# Shaping a nanobody against a phosphopantetheinyl transferase

The binder, a nanobody, covers a largely helical surface where aromatic and aliphatic side chains lie among charged ones. That surface belongs to a Bacteroidales protein of the 4'-phosphopantetheinyl transferase superfamily, possibly a single domain of it. All structures and binding outcomes here are computed, and none has been tested by experiment.

Target: MLRINDNIETVSEDTLIAEMALLPQWRRQEALRYKHMTGRRESVMAFRLLQEMTGIRDLEFVIGEHGKPSIKGHPELHFNLSHCHCAVACAVDDAPVGVDIERVGRYKRFLAECTLSDDEFHHIHYSSPDTSVPRPSAETDLLFTVLWTKKEALIKLLGIGIGSAEHIRNVLADYDGKVLFDTVVDKSGRYVCTEARFLSCAKLLMFGKKQ

Starting binder: QVQLQESGGGLVQAGGSLRLSCAASGGTSSIKAMAWFRQAPGKAREFAAGIIVSSGYTDYEDSVKGRFTISRDNAKNTMYLQMNSLKPEDTAVYYCAAEADRLIGSLDLEVLMDYWGKGTQVTVSS

Predicted structure:
Amino acid sequence: MLRINDNIETVSEDTLIAEMALLPQWRRQEALRYKHMTGRRESVMAFRLLQEMTGIRDLEFVIGEHGKPSIKGHPELHFNLSHCHCAVACAVDDAPVGVDIERVGRYKRFLAECTLSDDEFHHIHYSSPDTSVPRPSAETDLLFTVLWTKKEALIKLLGIGIGSAEHIRNVLADYDGKVLFDTVVDKSGRYVCTEARFLSCAKLLMFGKKQ
Amino acid sequence: QVQLQESGGGLVQAGGSLRLSCAASGGTSSIKAMAWFRQAPGKAREFAAGIIVSSGYTDYEDSVKGRFTISRDNAKNTMYLQMNSLKPEDTAVYYCAAEADRLIGSLDLEVLMDYWGKGTQVTVSS
């Protein structure tokens, strides 16, 4: 189950203080270390969304080998959190899940050159295999954000470190029949959110080449 | 492993010029992009300029556009930063960085860089 709270920019300081009072003490202390309201708001509201979705008030994390948290005492609950300045996203499921939410407007060609395969790079810049019809820059930015959230959601689904993710090459095609991507685009164009999940047996097939 | 060595830093008066060099050695065929980052006193390290090895595409942070020019000598595996019309706010440690052929997701260019030099000091006096 995926939930998005995209009203976090309107959360007043008084409301944020009230939300912080509902956190476990260890998490409230972490939230207080944020110097800026923007970062504090994102962190607090993401954790609150997890509490609401699970019904577990006193959440405690166990950190995995590659930094992916799990809920102590609830190994059957899988979750993933993501946030940007305007929204927080939480996914909770009985199977592994990855989620990433990102604001639109982060596109730079240098980033695309560094992070995208040739097929992905062409896809965001041109509407067809024919390079004579370039996309509008706003469409390129949106499509870059979509591809970005797919890559990040997939890394989080896999629970792998950056070095192990070097084999994630092309999210347009390489994961068909293995990974289900569900992408939500904000109606007003502020953000993109992608959830990633394994299809049945896909995890074994994807990692069956591990020697 | 790729190793990066900066040179050409120093003290210069405002309005002056410097040319930084970054020599790359080791497994340099894996390098896909190179960049200059800078860290002013008390500030976070930030992107200044970048170059894509295969295409020669260059990109610049807005505050240095038109004053700085990044280039690369493919035969020497050396990247350069020509810094003209230097200002006191350009005072920083300048770092050379390189990205290998990886598809890992970060929108933070600093996180994308696999290899880093030790940095060279540039000081612009008023």
């Amino acid at each position: 189950m995926l939930r998005i709270n995209d009203n976090i920019e309107t959360v007043s300081e008084d409301t944020l203080i009230a939300e912080m009072a509902l956190l476990p003490q260890w998490r409230r202390q972490e939230a207080l270390r944020y110097k800026h309201m923007t970062g504090r708001r994102e962190s607090v509201m993401a954790f609150r969304l997890l509490q609401e979705m699970t019904g577990i008030r006193d959440l405690e994390f166990v950190i995995g080998e590659h930094g992916k948290p799990s809920i102590k005492g609830h190994p059957e609950l899988h979750f993933n959190l993501s946030h940007c300045h305007c929204a927080v996203a939480c996914a909770v499921d009985d199977a592994p899940v990855g989620v990433d939410i990102e604001r639109v407007g982060r596109y730079k060609r240098f980033l695309a050159e560094c992070t995208l395969s040739d097929d992905e790079f062409h896809h965001i810049h041109y509407s067809s295999p024919d390079t004579s019809v370039p996309r509008p820059s706003a469409e390129t930015d949106l499509l870059f954000t979509v591809l970005w959230t797919k890559k990040e959601a997939l890394i989080k689904l896999l629970g792998i470190g950056i070095g192990s993710a070097e084999h994630i090459r092309n999210v347009l095609a390489d994961y068909d029949g293995k990974v289900l991507f569900d992408t939500v685009v904000d109606k007003s164009g502020r953000y993109v959110c992608t959830e990633a999940r394994f299809l049945s047996c896909a995890k074994l097939l994807m990692f069956g080449k591990k020697q | 492993q790729v190793q990066l060595q900066e040179s050409g830093g120093g003290l210069v008066q405002a309005g002056g010029s410097l040319r930084l060099s970054c020599a790359a050695s080791g497994g340099t065929s894996s390098i896909k992009a190179m960049a200059w980052f800078r860290q002013a006193p008390g500030k976070a390290r930030e992107f200044a300029a970048g170059i894509i090895v295969s295409s020669g595409y260059t990109d610049y942070e807005d505050s240095v556009k038109g004053r700085f020019t990044i280039s690369r000598d493919n035969a020497k595996n050396t990247m350069y930063l020509q810094m003209n019309s230097l200002k006191p706010e350009d005072t920083a440690v300048y770092y050379c960085a390189a990205e290998a052929d990886r598809l890992i997701g970060s929108l933070d260019l600093e996180v994308l860089m696999d290899y880093w030099g030790k940095g060279t000091q540039v000081t612009v006096s008023s």

Numbering is sequential along each chain, without an antibody scheme. Every change is to the binder, and each candidate is built from and compared with the running best, initially the starting design.

## S106L

Problem: Binder Ser106, in CDR3, grazes target Leu111, Trp148 and Glu152. How does leucine fare?

Solution: Predicted binding is weaker, and no reliable pose emerges. Leucine may be too bulky here.

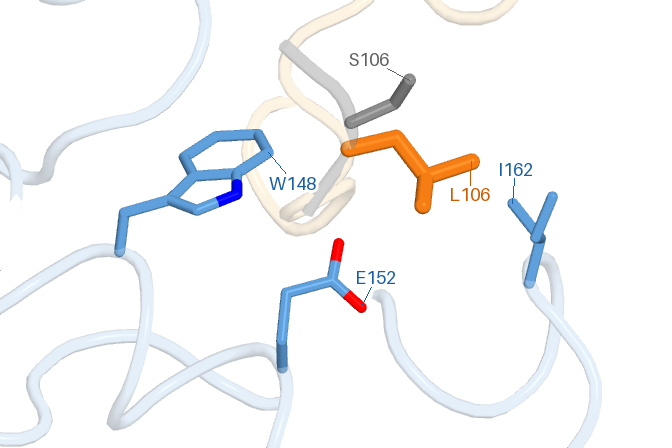
S106L overlaid on the starting pose near target Trp148 and Glu152, with the old side chain gray, the new orange and the target blue. Dashes in these pictures mark polar contacts in a single prediction; the text follows the consensus of the predictions, so the two can differ.

## D59N

Problem: Binder Asp59, in CDR2, rests against target Phe110. What does asparagine do?

Solution: The candidate underperforms badly in silico, with uncertain placement. Since the size is similar, the lost charge may matter, though the Phe110 contact does not explain why.

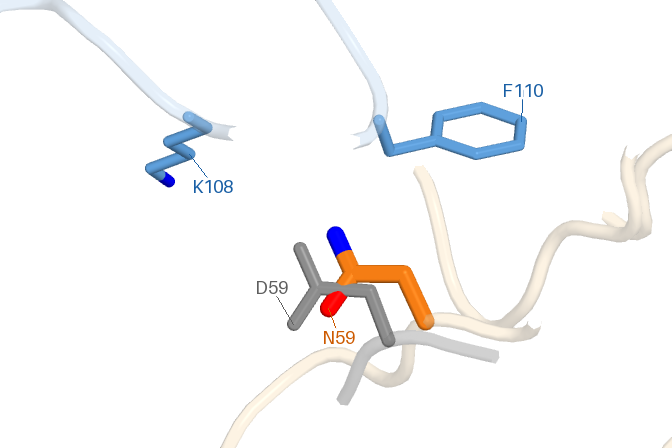
D59N with target Lys108 and Phe110.

## D59V and R102M

Problem: Binder Asp59 touches target Phe110, while Arg102 in CDR3 has no lasting partner. What if both become hydrophobic?

Solution: The pair is computed to be unfavorable and yields no dependable pose. Losing Asp59 may again hurt, but the effects cannot be separated.

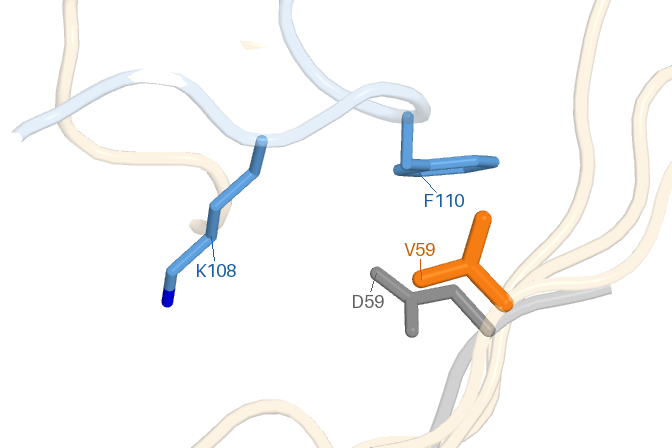
D59V with target Lys108 and Phe110.

## L103M and L109M

Problem: In CDR3, binder Leu103 meets target Ile168, and Leu109 meets target Phe110 and Leu111. How do methionines compare?

Solution: Predicted binding is about the same, and the running best stays. Met103 shifts to target Glu166 while Met109 keeps the old partners, suggesting tolerance for flexible hydrophobic chains.

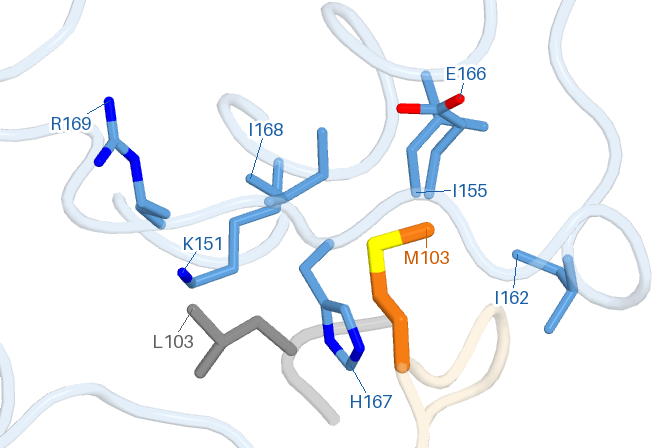
L103M with target Glu166 and Ile168.

## G50S and L107Y

Problem: Binder Gly50, in CDR2, brushes target Phe110. Leu107, in CDR3, nestles among target Glu102, Arg106, Leu111, Phe144 and Trp148. What follows from enlarging both?

Solution: Predicted binding is much weaker, with no trustworthy pose. Serine may crowd Phe110, or tyrosine's hydroxyl may suit the pocket poorly.

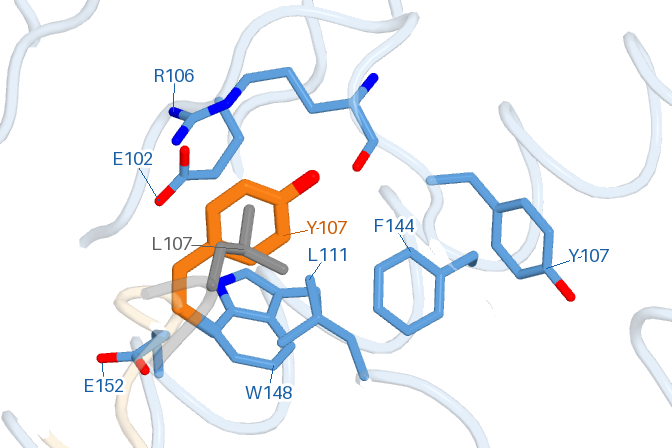
L107Y with target Leu111, Phe144 and Trp148.

## L103K and L107F

Problem: Binder Leu103 touches target Ile168, and Leu107 occupies the pocket beside target Trp148. How do lysine and phenylalanine fare?

Solution: This candidate outperforms in silico and becomes the running best. Phe107 keeps leucine's partners and Lys103 meets target Gly163. Binder Glu99 and Arg102 gain target Cys114, and Ile104 gains target Lys151. The ring may fill the pocket better, but neither change is isolated.

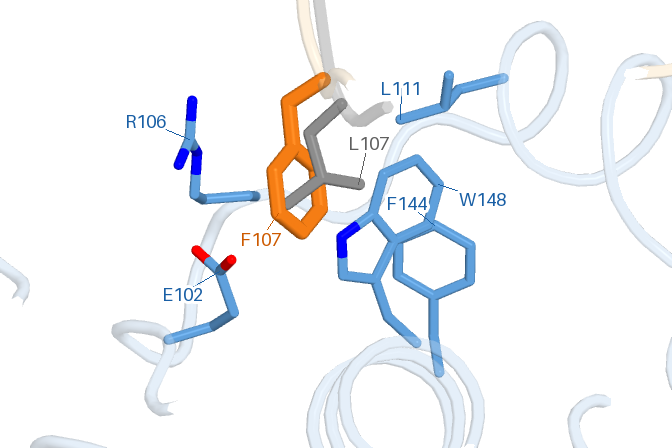
L107F with target Leu111, Phe144 and Trp148.

## M34S and F107L

Problem: Binder Met34, in CDR1, skims target Phe110, and Phe107 sits in the pocket. What if both shrink?

Solution: The candidate performs about equally in silico and is not kept. Ser34 still skims Phe110, and Leu107 holds the pocket except for target Glu102. Leucine appears adequate in this setting.

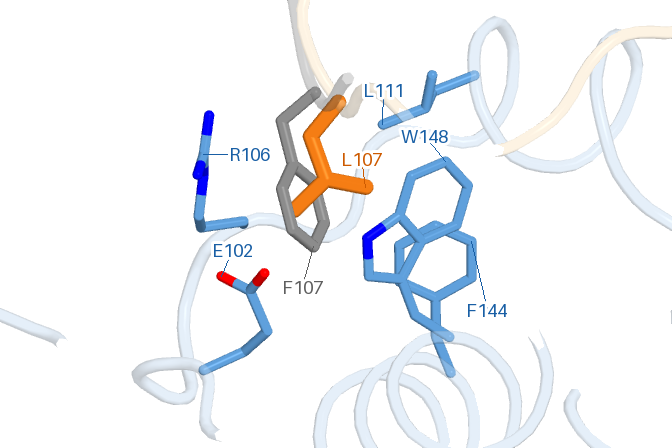
F107L with target Glu102, Leu111 and Trp148.

## I52W and S55R

Problem: In CDR2, binder Ile52 lies against target Phe110 and Glu113, and Ser55 grazes Glu113. What do larger side chains do?

Solution: They are computed to be strongly unfavorable, leaving the pose unresolved. Crowding is plausible, from either change.

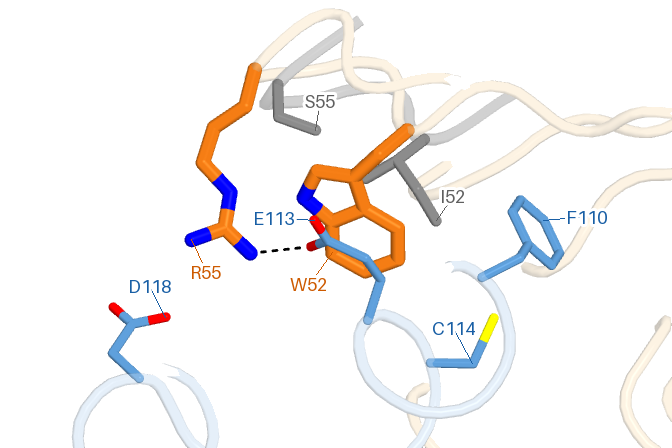
I52W and S55R with target Phe110 and Glu113.

## Y57D and R102H

Problem: Binder Tyr57, in CDR2, covers target Arg109 and Phe110. Arg102 contacts target Cys114 and Leu116, hydrogen-bonding to the latter's backbone. How do aspartate and histidine compare?

Solution: Predicted binding is weaker. Asp57 forms a salt bridge with Arg109 but leaves Phe110, and His102 makes only glancing contacts. The new charge pair apparently cannot offset the losses.

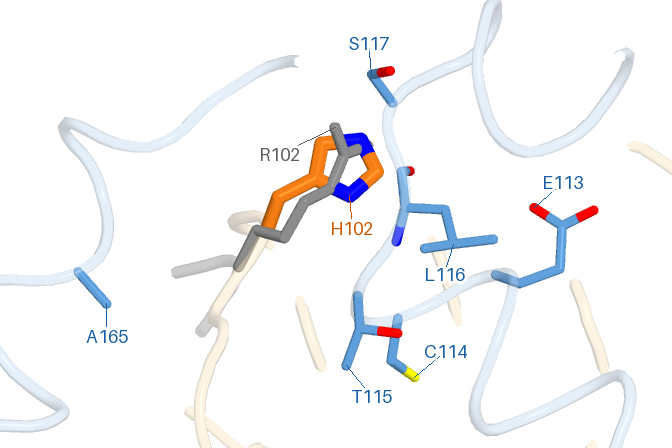
R102H with target Cys114 and Leu116.

## Y57I

Problem: Binder Tyr57 spans target Arg109 and Phe110. What happens with isoleucine?

Solution: It underperforms in silico. Ile57 retains only Arg109. Binder Asp59 gains hydrogen bonds to the target backbone, but Gly105 loses its bond to target Glu152. Tyrosine's broad ring probably suits this surface better.

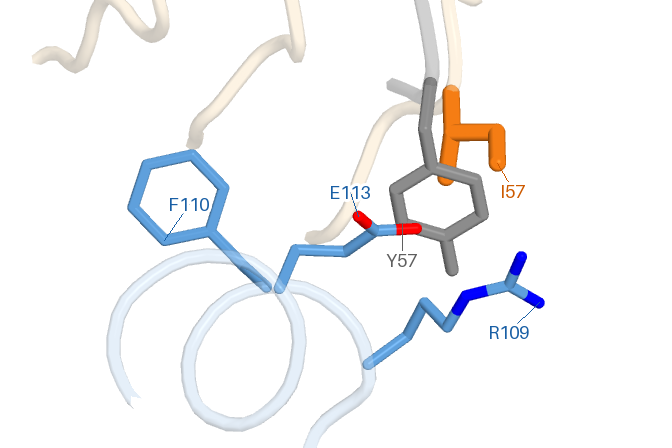
Y57I with target Arg109 and Phe110.

## S54K

Problem: Binder Ser54, in CDR2, has no consistent target contact. What does lysine do?

Solution: Predicted binding is stronger, making this the running best. Lys54 forms a salt bridge with target Asp118, and binder Ser55 hydrogen-bonds to target Glu113. A long, positive side chain seems to suit this acidic edge.

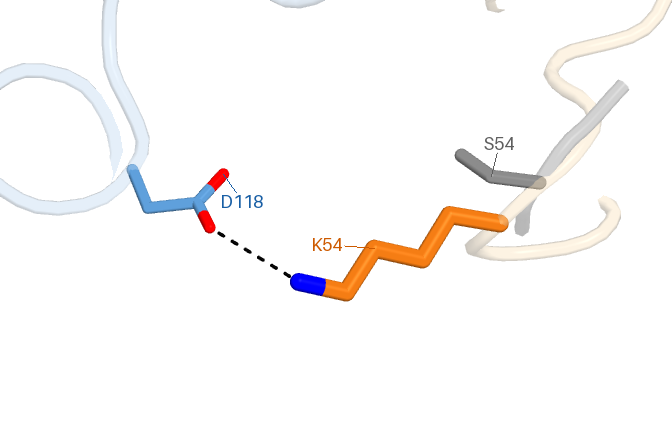
S54K with target Asp118.

## K103L and F107L

Problem: Binder Lys103 now grazes target Cys114, Thr115 and Glu166, while Phe107 contacts target Glu102, Arg106, Leu111 and Trp148. What if both revert to leucine?

Solution: The reversal is computed to be strongly unfavorable. Leu103 meets target Thr115, Ile168 and Arg169, and Leu107 trades Glu102 for Phe144. Binder Arg102 and Gly105 lose hydrogen bonds to target Leu116 and Glu152, so the cost may lie in how the whole loop sits.

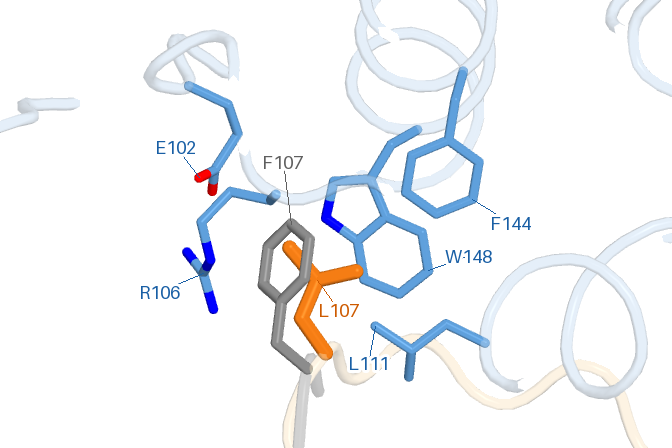
F107L with target Glu102, Phe144 and Trp148.

## G50I and D59N

Problem: Binder Gly50 lightly touches target Phe110, and Asp59 leans on it. How do isoleucine and asparagine fare?

Solution: Predicted binding is far weaker, with no credible pose. D59N was already costly alone, so any crowding by isoleucine remains conjecture.

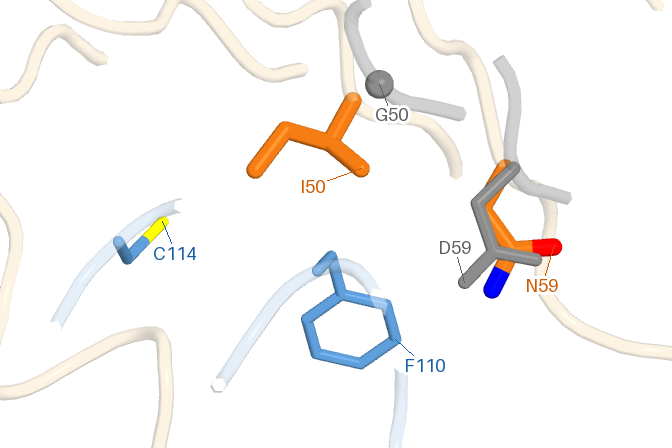
G50I and D59N with target Phe110 and Cys114.

## K103F and F107N

Problem: Binder Lys103 skims the surface around target Thr115, and Phe107 fills the pocket. What results from phenylalanine at 103 and asparagine at 107?

Solution: The candidate underperforms by a wide margin in silico. Phe103 reaches target Thr115, Trp148, Lys151, Ile155 and Ile168, but Asn107 keeps only Trp148. A small polar residue probably leaves the pocket underfilled.

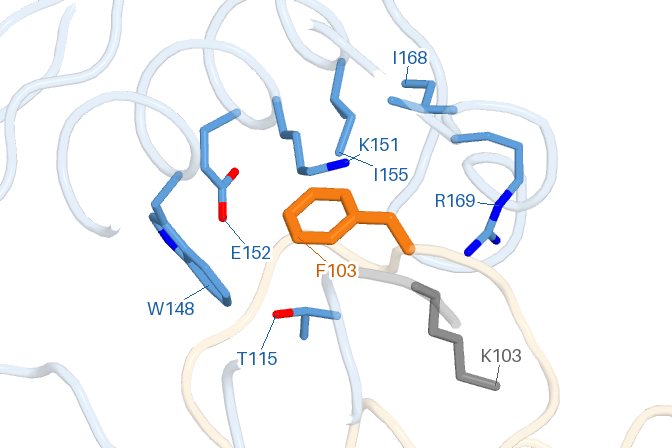
K103F with target Thr115, Trp148 and Ile155.

## R102Y and F107L

Problem: Binder Arg102 now hydrogen-bonds to the backbone of target Glu113 and Leu116 and pairs with target Asp118. Phe107 occupies the pocket. How do tyrosine and leucine compare?

Solution: Predicted binding is weaker. Tyr102 bonds to the backbone of target Thr115 but cannot form the salt bridge, and Leu107 loses target Glu102. Either loss could contribute.

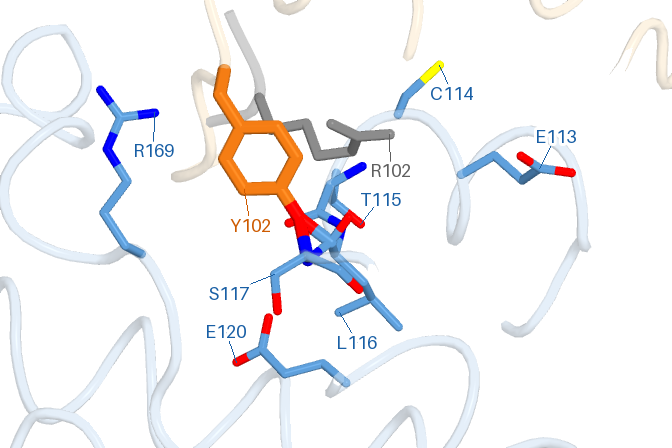
R102Y with target Thr115, Leu116 and Ser117.

## E99S and K103F

Problem: In CDR3, binder Glu99 contacts target Cys114, and Lys103 grazes target Cys114, Thr115 and Glu166. What do serine and phenylalanine do?

Solution: The pair is computed to be favorable and becomes the running best. Ser99 only brushes Cys114, while Phe103 settles against target Thr115, Trp148, Lys151, Glu152 and Ile155. Binder Lys32 gains Cys114 and a hydrogen bond to the backbone of target Leu116. The ring plausibly helps while Phe107 holds the pocket, though serine may share the credit.

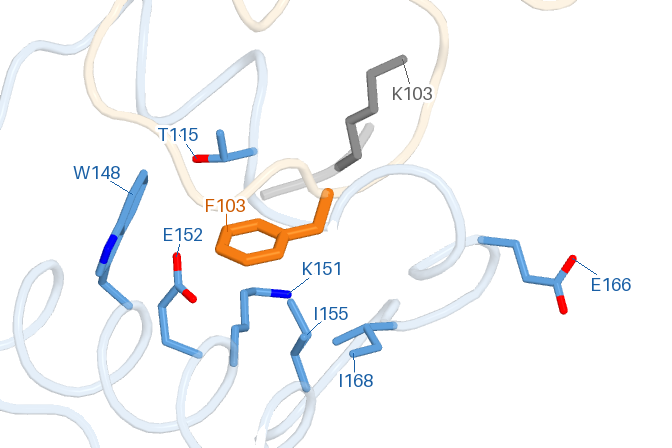
K103F with target Trp148, Lys151 and Ile155.

## Y57T and F103I

Problem: Binder Tyr57 covers target Arg109 and Phe110, and Phe103 lies between target Thr115 and Ile155. What if both rings go?

Solution: The candidate underperforms in silico and is not kept. Thr57 retains both partners and hydrogen-bonds to target Glu113, but Ile103 moves to target Leu116 and Ser117, and binder Lys54 loses its salt bridge. Either missing ring could be responsible.

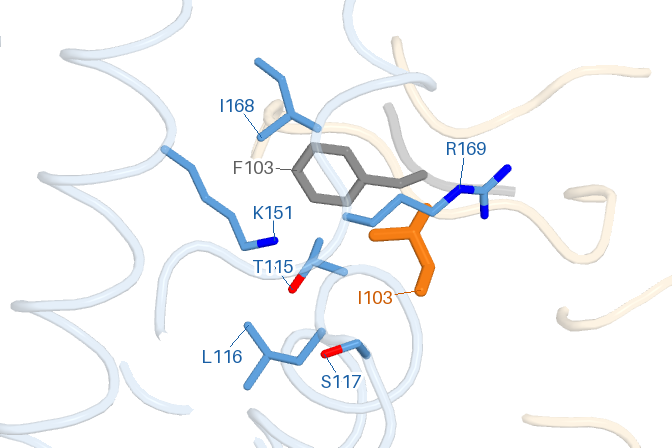
F103I with target Thr115, Leu116 and Ser117, the earlier binder overlaid on the new pose.

## What this target wants

The overall best carries S54K, E99S, K103F and L107F. Its modelled interface is confident, and its predicted binding is far stronger than the starting design's.

Final binder: QVQLQESGGGLVQAGGSLRLSCAASGGTSSIKAMAWFRQAPGKAREFAAGIIVKSGYTDYEDSVKGRFTISRDNAKNTMYLQMNSLKPEDTAVYYCAASADRFIGSFDLEVLMDYWGKGTQVTVSS

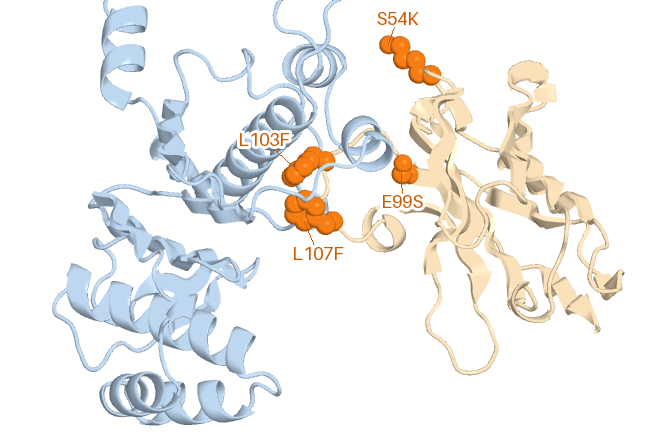
The final complex, with the target pale blue, the binder pale orange and changed side chains as orange spheres.

The predictions favor close packing around target Phe110, supplied by binder Ala33, Phe47, Ile52, Tyr57, Asp59 and Leu109. They also favor a large hydrophobic residue at binder 107, in the pocket by target Leu111 and Trp148, and an aromatic ring at 103, although neither was changed alone. Along the acidic edge, they favor binder Lys54 reaching target Asp118, with Ser55 bonding to target Glu113.

On the binder, the predictions argue against neutralizing Asp59, replacing Tyr57 or putting leucine at 106. More tentatively, because the changes came in pairs, they disfavor extra bulk at 50, 52 and 55, replacing Arg102, and polar side chains at 107.